Mutating a nanobody against a T9SS type A sorting domain-containing protein

The target is a T9SS type A sorting domain-containing protein from Bacteroidota.

Target sequence: MFAKTKTTTFIDNLTVEVDDIVPSPLHVVLLSEDGKICCKTQKLISTASTSFCIEGLSELPYGVYTLQCIQGDEMVECKAVKRV

Starting nanobody, numbered sequentially along the chain: QVQLVESGGGSVQAGGSLRLSCAASGNISSIAVMGWFRQGPGKEREGVASIVRTVGLPYYTDSVKGRFTISQDNAKNTIYLQMNSLKPEDTAMYFCAGNRVFSSRRLLSDDYNYWGRGTQVTVSS

Predicted structure:
């Protein structure tokens, strides 16, 4: 798994850990439980084993979210829970 | 249940263009990625192009980069493959495919769950 969240829960921000380097931008999308895009971003990852933070999530409703990560040929998703 | 129906195949001269369409119906909310695959005479099925439904992000096999364009119209639950500068080696049955699982590779046929019946593209010299 080339990318995952650091934790399975979040309040205001969500930290993404990236294990692989590919010369393609990393695309990250956060989806609500009903599949709506809550945010999306793009990062150029220049070093292996890096992390970055998705901020501005404090106003999202409590619930289960899906983080989708796309880098070139590879795709992965994981779940995260917005809590109090 | 998901049904995929391709259209737009046919015969053209080398250098010509065709546009393929794939209409999806049924429980399409389960499809994360859609793509085009092709199988030429005596060859194994190979991936051509894919698109991630949430962001419209395309990916192509090297032999079609710059000539083919995948796109989507999510309001119509349809993807397209615009094929320009066609060559005889592009002759194949072209299949539309859908993948439920986001944790996969974009052009590996084994990762795709739903398949259309295919549409024939023939390019003559």

Every structure and binding effect described here is a computational prediction, not a measurement.

In round 1, with L57D, R106K and L107F in place, the binder is predicted to bind far worse than the starting design, which remains the parent sequence. In the parent, CDR2's Leu57 rests against target His27 and Ile70, while CDR3's Arg106 hydrogen-bonds to target Asp73, which binder Leu107 only grazes. The variant cannot be placed reliably. A charge beside the nonpolar Ile70 may be costly, but the mutations cannot be judged separately.

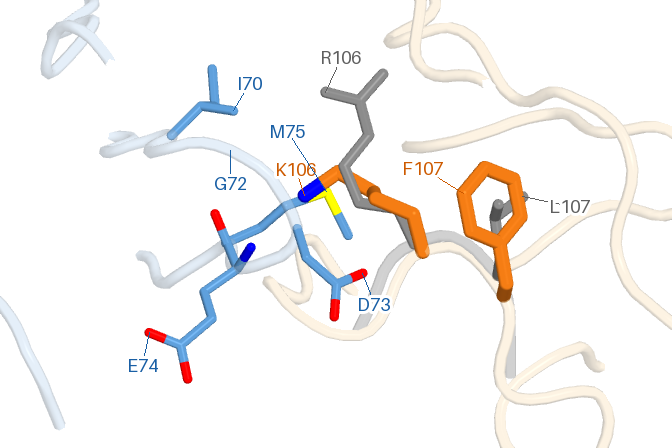
R106K and L107F on the parent's pose near target Asp73 and Met75, with old side chains gray, new ones orange and target residues blue. In every panel, a dashed line is a polar contact in that particular model; the text goes by what most predictions agree on, which may be fewer bonds.

Round 2's S103A, R105N and L107D render the binder much less sticky in the prediction, with no dependable bound structure. The parent's Ser103 touches target Val76, and its Arg105 forms salt bridges with target Asp73 and Glu74. Removing a positive charge and adding a negative one probably suits this acidic pair poorly.

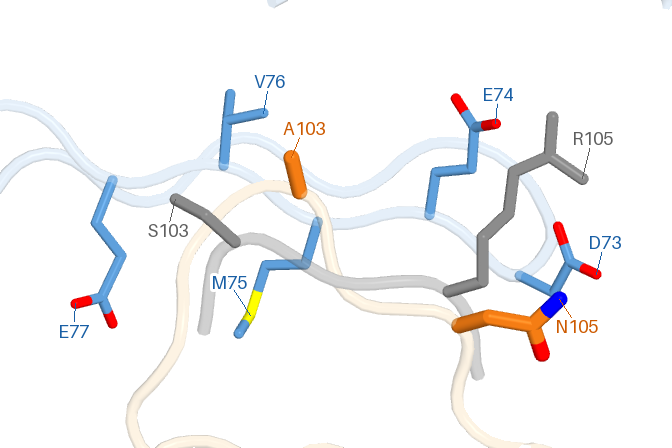
R105N and S103A beside target Asp73, Glu74 and Val76.

In round 3's V52A, L57V and S104K variant, the computed interaction is weakened. The shorter CDR2 side chains, Ala52 and Val57, no longer pack against target Ile70, although binder Val55 now does. In CDR3, Lys104 lacks serine's backbone hydrogen bond to target Met75, and binder Arg105 loses its bridge to target Glu74. Any of these losses could contribute.

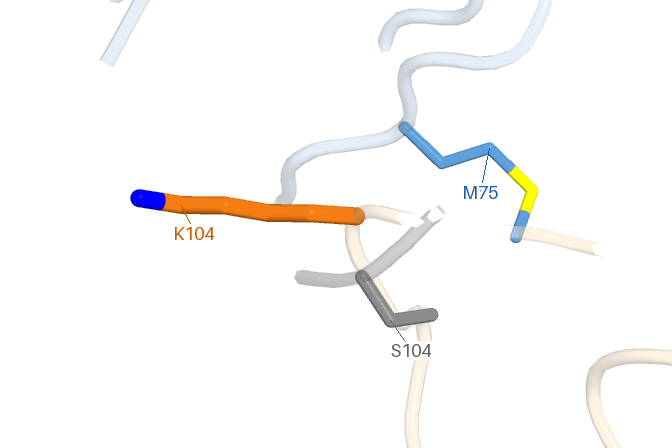
S104K beside target Met75.

Carrying V33I, T54S, L57K and F102L in round 4, the binder is predicted to be severely impaired. The parent's Val33 touches target Met75, its Thr54 hydrogen-bonds to target Gln68, and its Phe102 lies across target Gln68, Ile70 and Met75 through Glu77. Binder position 57 again receives a charge, but without a trustworthy structure the cause stays open.

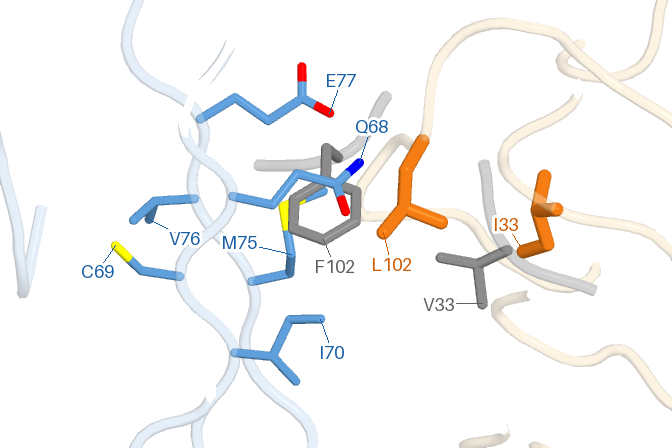
F102L and V33I near target Gln68, Ile70 and Met75.

In round 5, Y59E, S104T and R106F reduce predicted binding. Binder positions 104 and 106 keep their backbone pairing, but binder Phe102 trades much of its packing for a backbone bond to target Glu77. In CDR2, where Tyr59 covered target Gly72 and Asp73, glutamate now meets that aspartate, so repulsion may contribute.

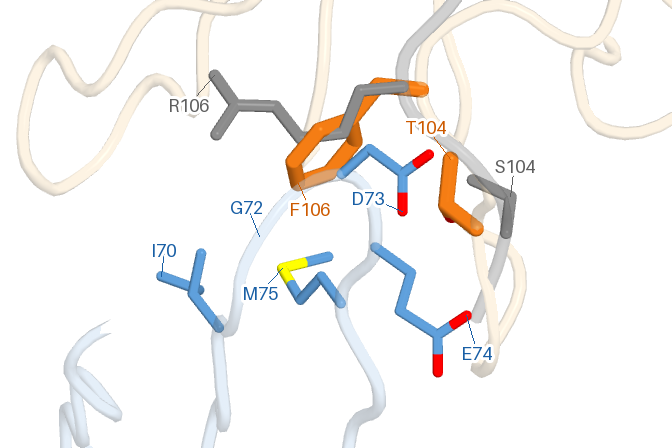
R106F and S104T near target Ile70, Asp73 and Met75.

Round 6 sets T54I, V55L, L57I and F102D against the parent sequence, and computed binding is far inferior. No reliable complex emerges. Binder Ile54 has no hydroxyl to offer target Gln68, and binder Asp102 could repel target Glu77.

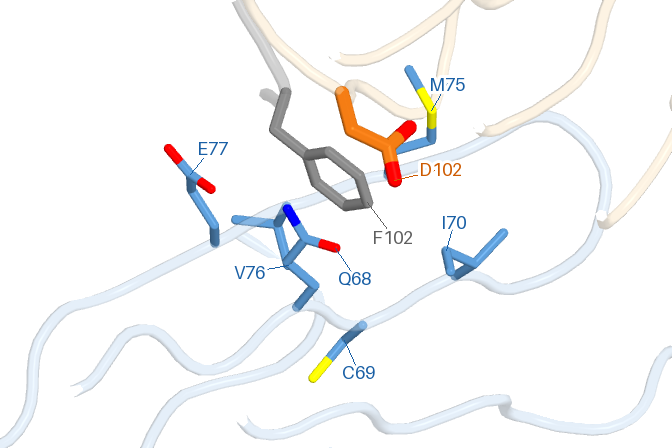
F102D on the parent's pose near target Ile70, Met75 and Glu77.

With S103I and R105V in place in round 7, the binder is expected to bind far worse, and its position on the target is uncertain. Valine cannot reproduce binder Arg105's salt bridges to target Asp73 and Glu74. That is a likely cost, though binder Ile103 also brings a branched side chain to the spot facing target Val76.

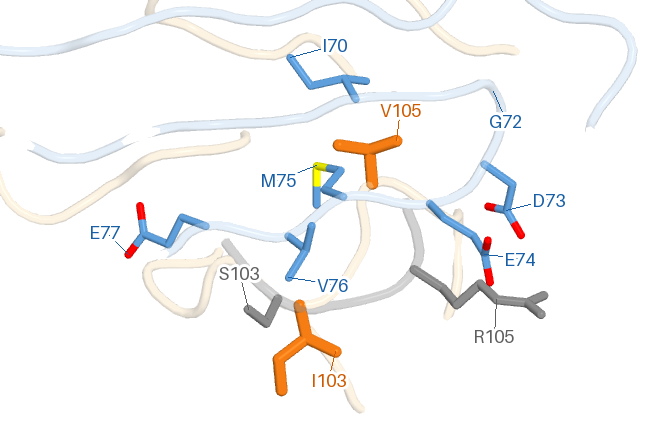
R105V and S103I on the parent's pose near target Asp73, Glu74 and Val76.

Round 8's A32R and V55I make the binder stickier in the prediction, and this variant becomes the parent sequence. In CDR1, Ala32 had no steady contact, whereas Arg32 forms a salt bridge with target Glu77. Binder position 55 moves from target Val29 to His27 and Ile70. As the nanobody shifts, its Thr54 gains a backbone hydrogen bond to target Lys40 and its Leu57 loses its packing. Both the new charge pair and the larger nonpolar side chain may help.

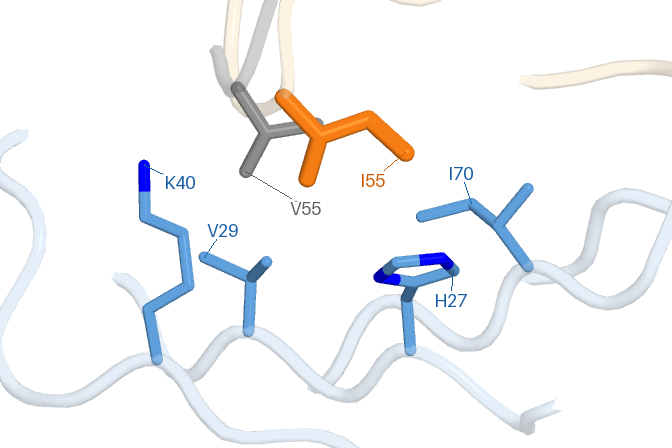
V55I among target His27, Val29, Lys40 and Ile70.

In round 9's T54L, S103F and S104F variant, the modelled interaction is weakened. Binder Leu54 touches target Leu31 and Ile37 but gives up threonine's hydrogen bonds to target Lys40 and Gln68. Binder Ser104's bonds to the target backbone at Asp73 and Met75 also disappear, and both phenylalanines merely brush the surface. The shifted interface seems to gain too little to repay these losses.

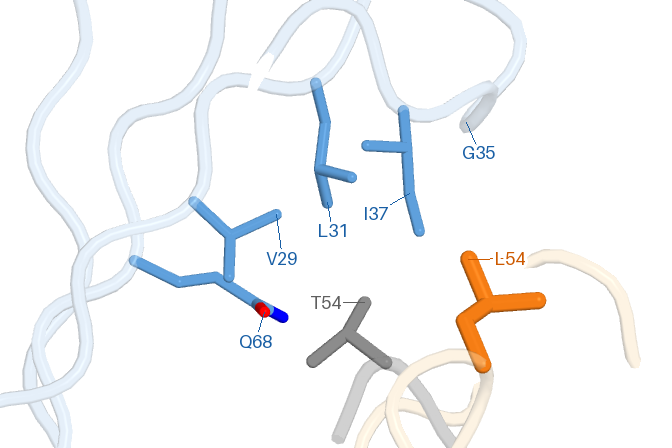
T54L near target Leu31, Ile37 and Gln68.

Carrying R32K, F102Y, S103R and S104F in round 10, the binder is impaired in predicted binding. Its Lys32 keeps the bridge to target Glu77, its Arg103 adds one to target Glu74, and its Tyr102 and Phe104 pair with the target backbone. However, the binder shifts, losing the packing at its position 102 and CDR2 contacts with target Lys40 and Ile70. These mixed changes offer no clear explanation.

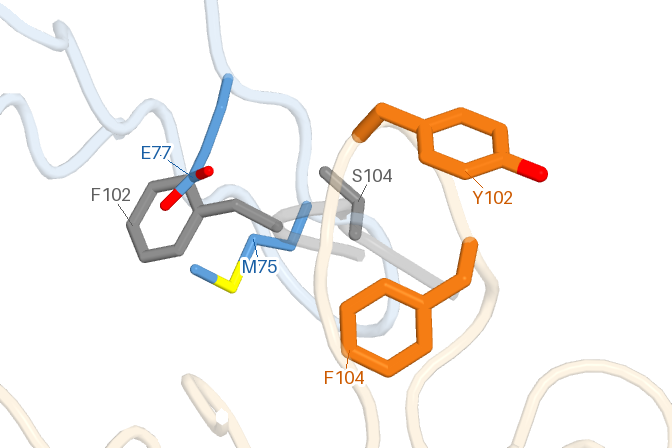
F102Y and S104F beside target Met75 and Glu77, with the parent laid onto the new pose.

In round 11, V33I, V52Q and T54L sharply reduce predicted binding and leave no credible bound arrangement. Polar glutamine replaces binder Val52 against the greasy target Met75, which binder Val33 also skims. Leucine again removes the binder hydroxyl that bonds to target Gln68. Either mismatch could matter.

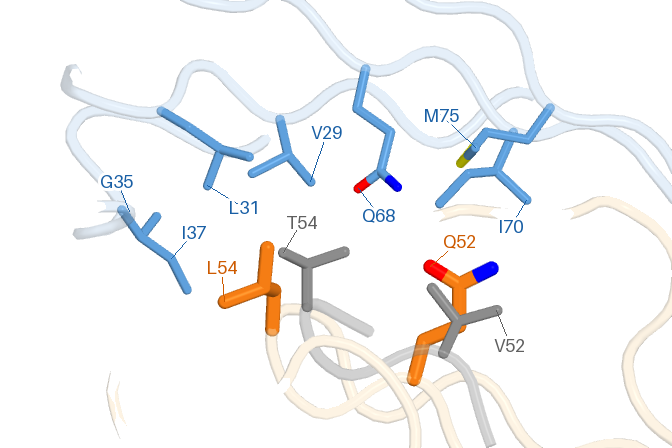
T54L and V52Q near target Leu31, Gln68 and Met75.

Round 12 compares S29R, T54M, I55L and F102Y with the parent sequence, and computed binding is far inferior. Binder Ser29 hardly reaches the target, but the other replaced residues all have close contacts, including binder Thr54's hydrogen bonds and binder Ile55's fit against target His27 and Ile70. The variant's placement is too uncertain to show what survives.

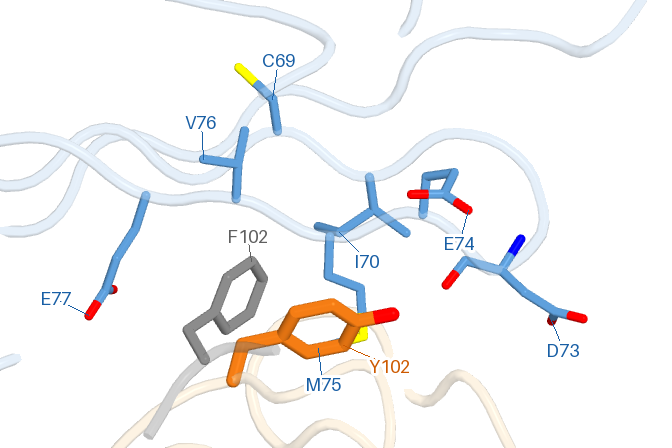
F102Y on the parent's pose near target Ile70, Met75 and Glu77.

With S29K, T54W and I55Y in place in round 13, the binder is predicted to bind worse. Its Tyr55 packs broadly and hydrogen-bonds to target His27, Lys40 and Thr41, but its Lys29 finds no steady partner and its Trp54 keeps only target Leu31. The bulky rings may force the accompanying shift, and the bond to target Gln68 is lost again.

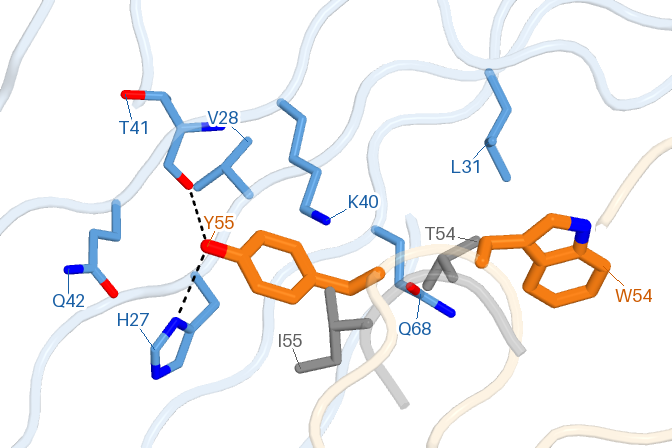
I55Y and T54W near target His27, Leu31, Lys40, Thr41 and Gln68.

Round 14's T54S, S103N, S104T and D110V render the binder stickier in the model, and all pass into the parent sequence. Binder Ser54 keeps the hydrogen bond to target Gln68, and binder Thr104 pairs backbone to backbone with target Met75. The binder's Asn103 makes only glancing contact, and its position 110 still makes no steady one. Binder Arg32 and Val33 gain packing on target Met75, while binder Val52 takes over target Ile70 from binder Ile55 and Phe102. Closer packing around Met75 may explain the gain. T54S and S104T also appeared in earlier losing variants, a reminder that a group's outcome is no verdict on each member.

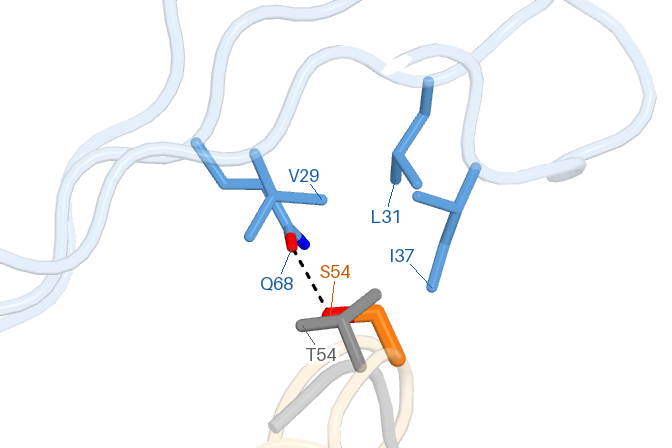
T54S near target Val29, Leu31, Ile37 and Gln68.

In round 15's V101L, F102K and N103F variant, the predicted interaction is strengthened, making it the parent sequence. Binder Phe103 lies against target Glu74 and Val76, where asparagine made little contact. Binder Lys102 preserves the backbone bond to target Glu77, and binder Leu101 has no lasting contact. The new ring plausibly helps, and the old one at 102 may be dispensable because it had already lost its packing.

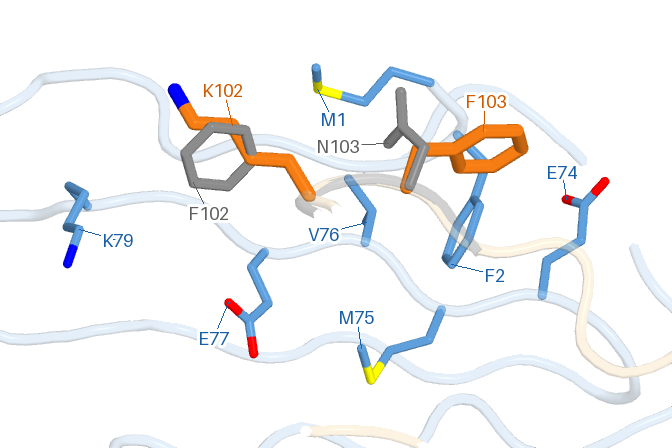
N103F and F102K near target Glu74, Val76 and Glu77.

Carrying L101V, F103N and R105A in round 16, the binder is impaired in computed binding, so the parent sequence stays. Binder position 101 remains out of contact, while binder Asn103 keeps target Val76 but loses Glu74. Binder Arg105 was only skimming target Asp73 and Glu74, yet alanine may still sacrifice some electrostatic attraction.

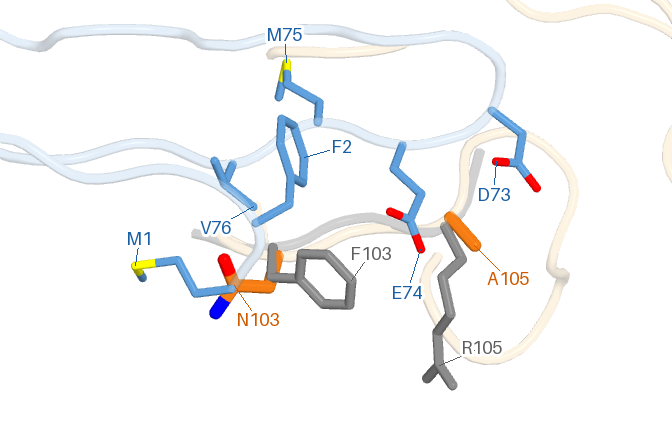
F103N and R105A near target Asp73, Glu74 and Val76.

The best design is that of round 15, predicted to bind far better than the start and modelled with a confident interface. Relative to the start, it carries A32R, T54S, V55I, V101L, F102K, S103F, S104T and D110V.

Final sequence: QVQLVESGGGSVQAGGSLRLSCAASGNISSIRVMGWFRQGPGKEREGVASIVRSIGLPYYTDSVKGRFTISQDNAKNTIYLQMNSLKPEDTAMYFCAGNRLKFTRRLLSVDYNYWGRGTQVTVSS

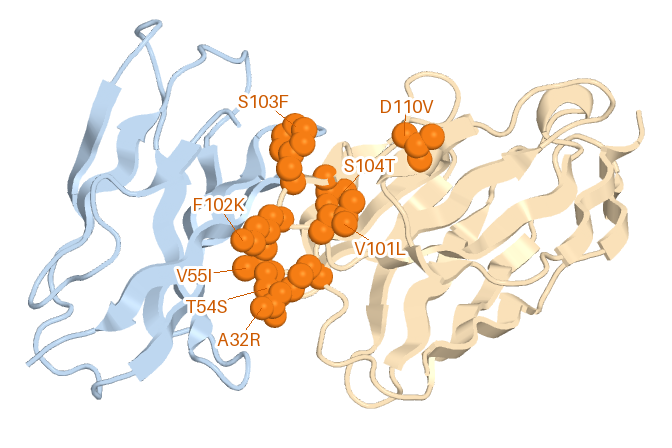
The final complex, with the target pale blue, the binder pale orange and side chains that differ from the start as orange spheres.

The predictions favor a binder whose CDR3 runs along the target from Asp73 to Glu77, with binder positions 102, 104 and 106 making backbone hydrogen bonds to target Glu77, Met75 and Asp73, respectively. Around this acidic stretch, they favor a binder with arginine at 32, 105 and 106, phenylalanine at 103, tyrosine at 59 and serine or threonine at 104, while lysine is accepted at 102. They also favor aliphatic side chains at binder positions 33, 52, 55 and 57, covering target His27, Val29, Ile70 and Met75, and a small hydroxyl side chain at binder position 54 for target Gln68.

They disfavor binders with larger nonpolar residues at 54, a charge at 57, bulky residues at 104, no arginine at 105, or new acidic residues facing the target's own. Because every mutation came in a group, each of these preferences remains an inference.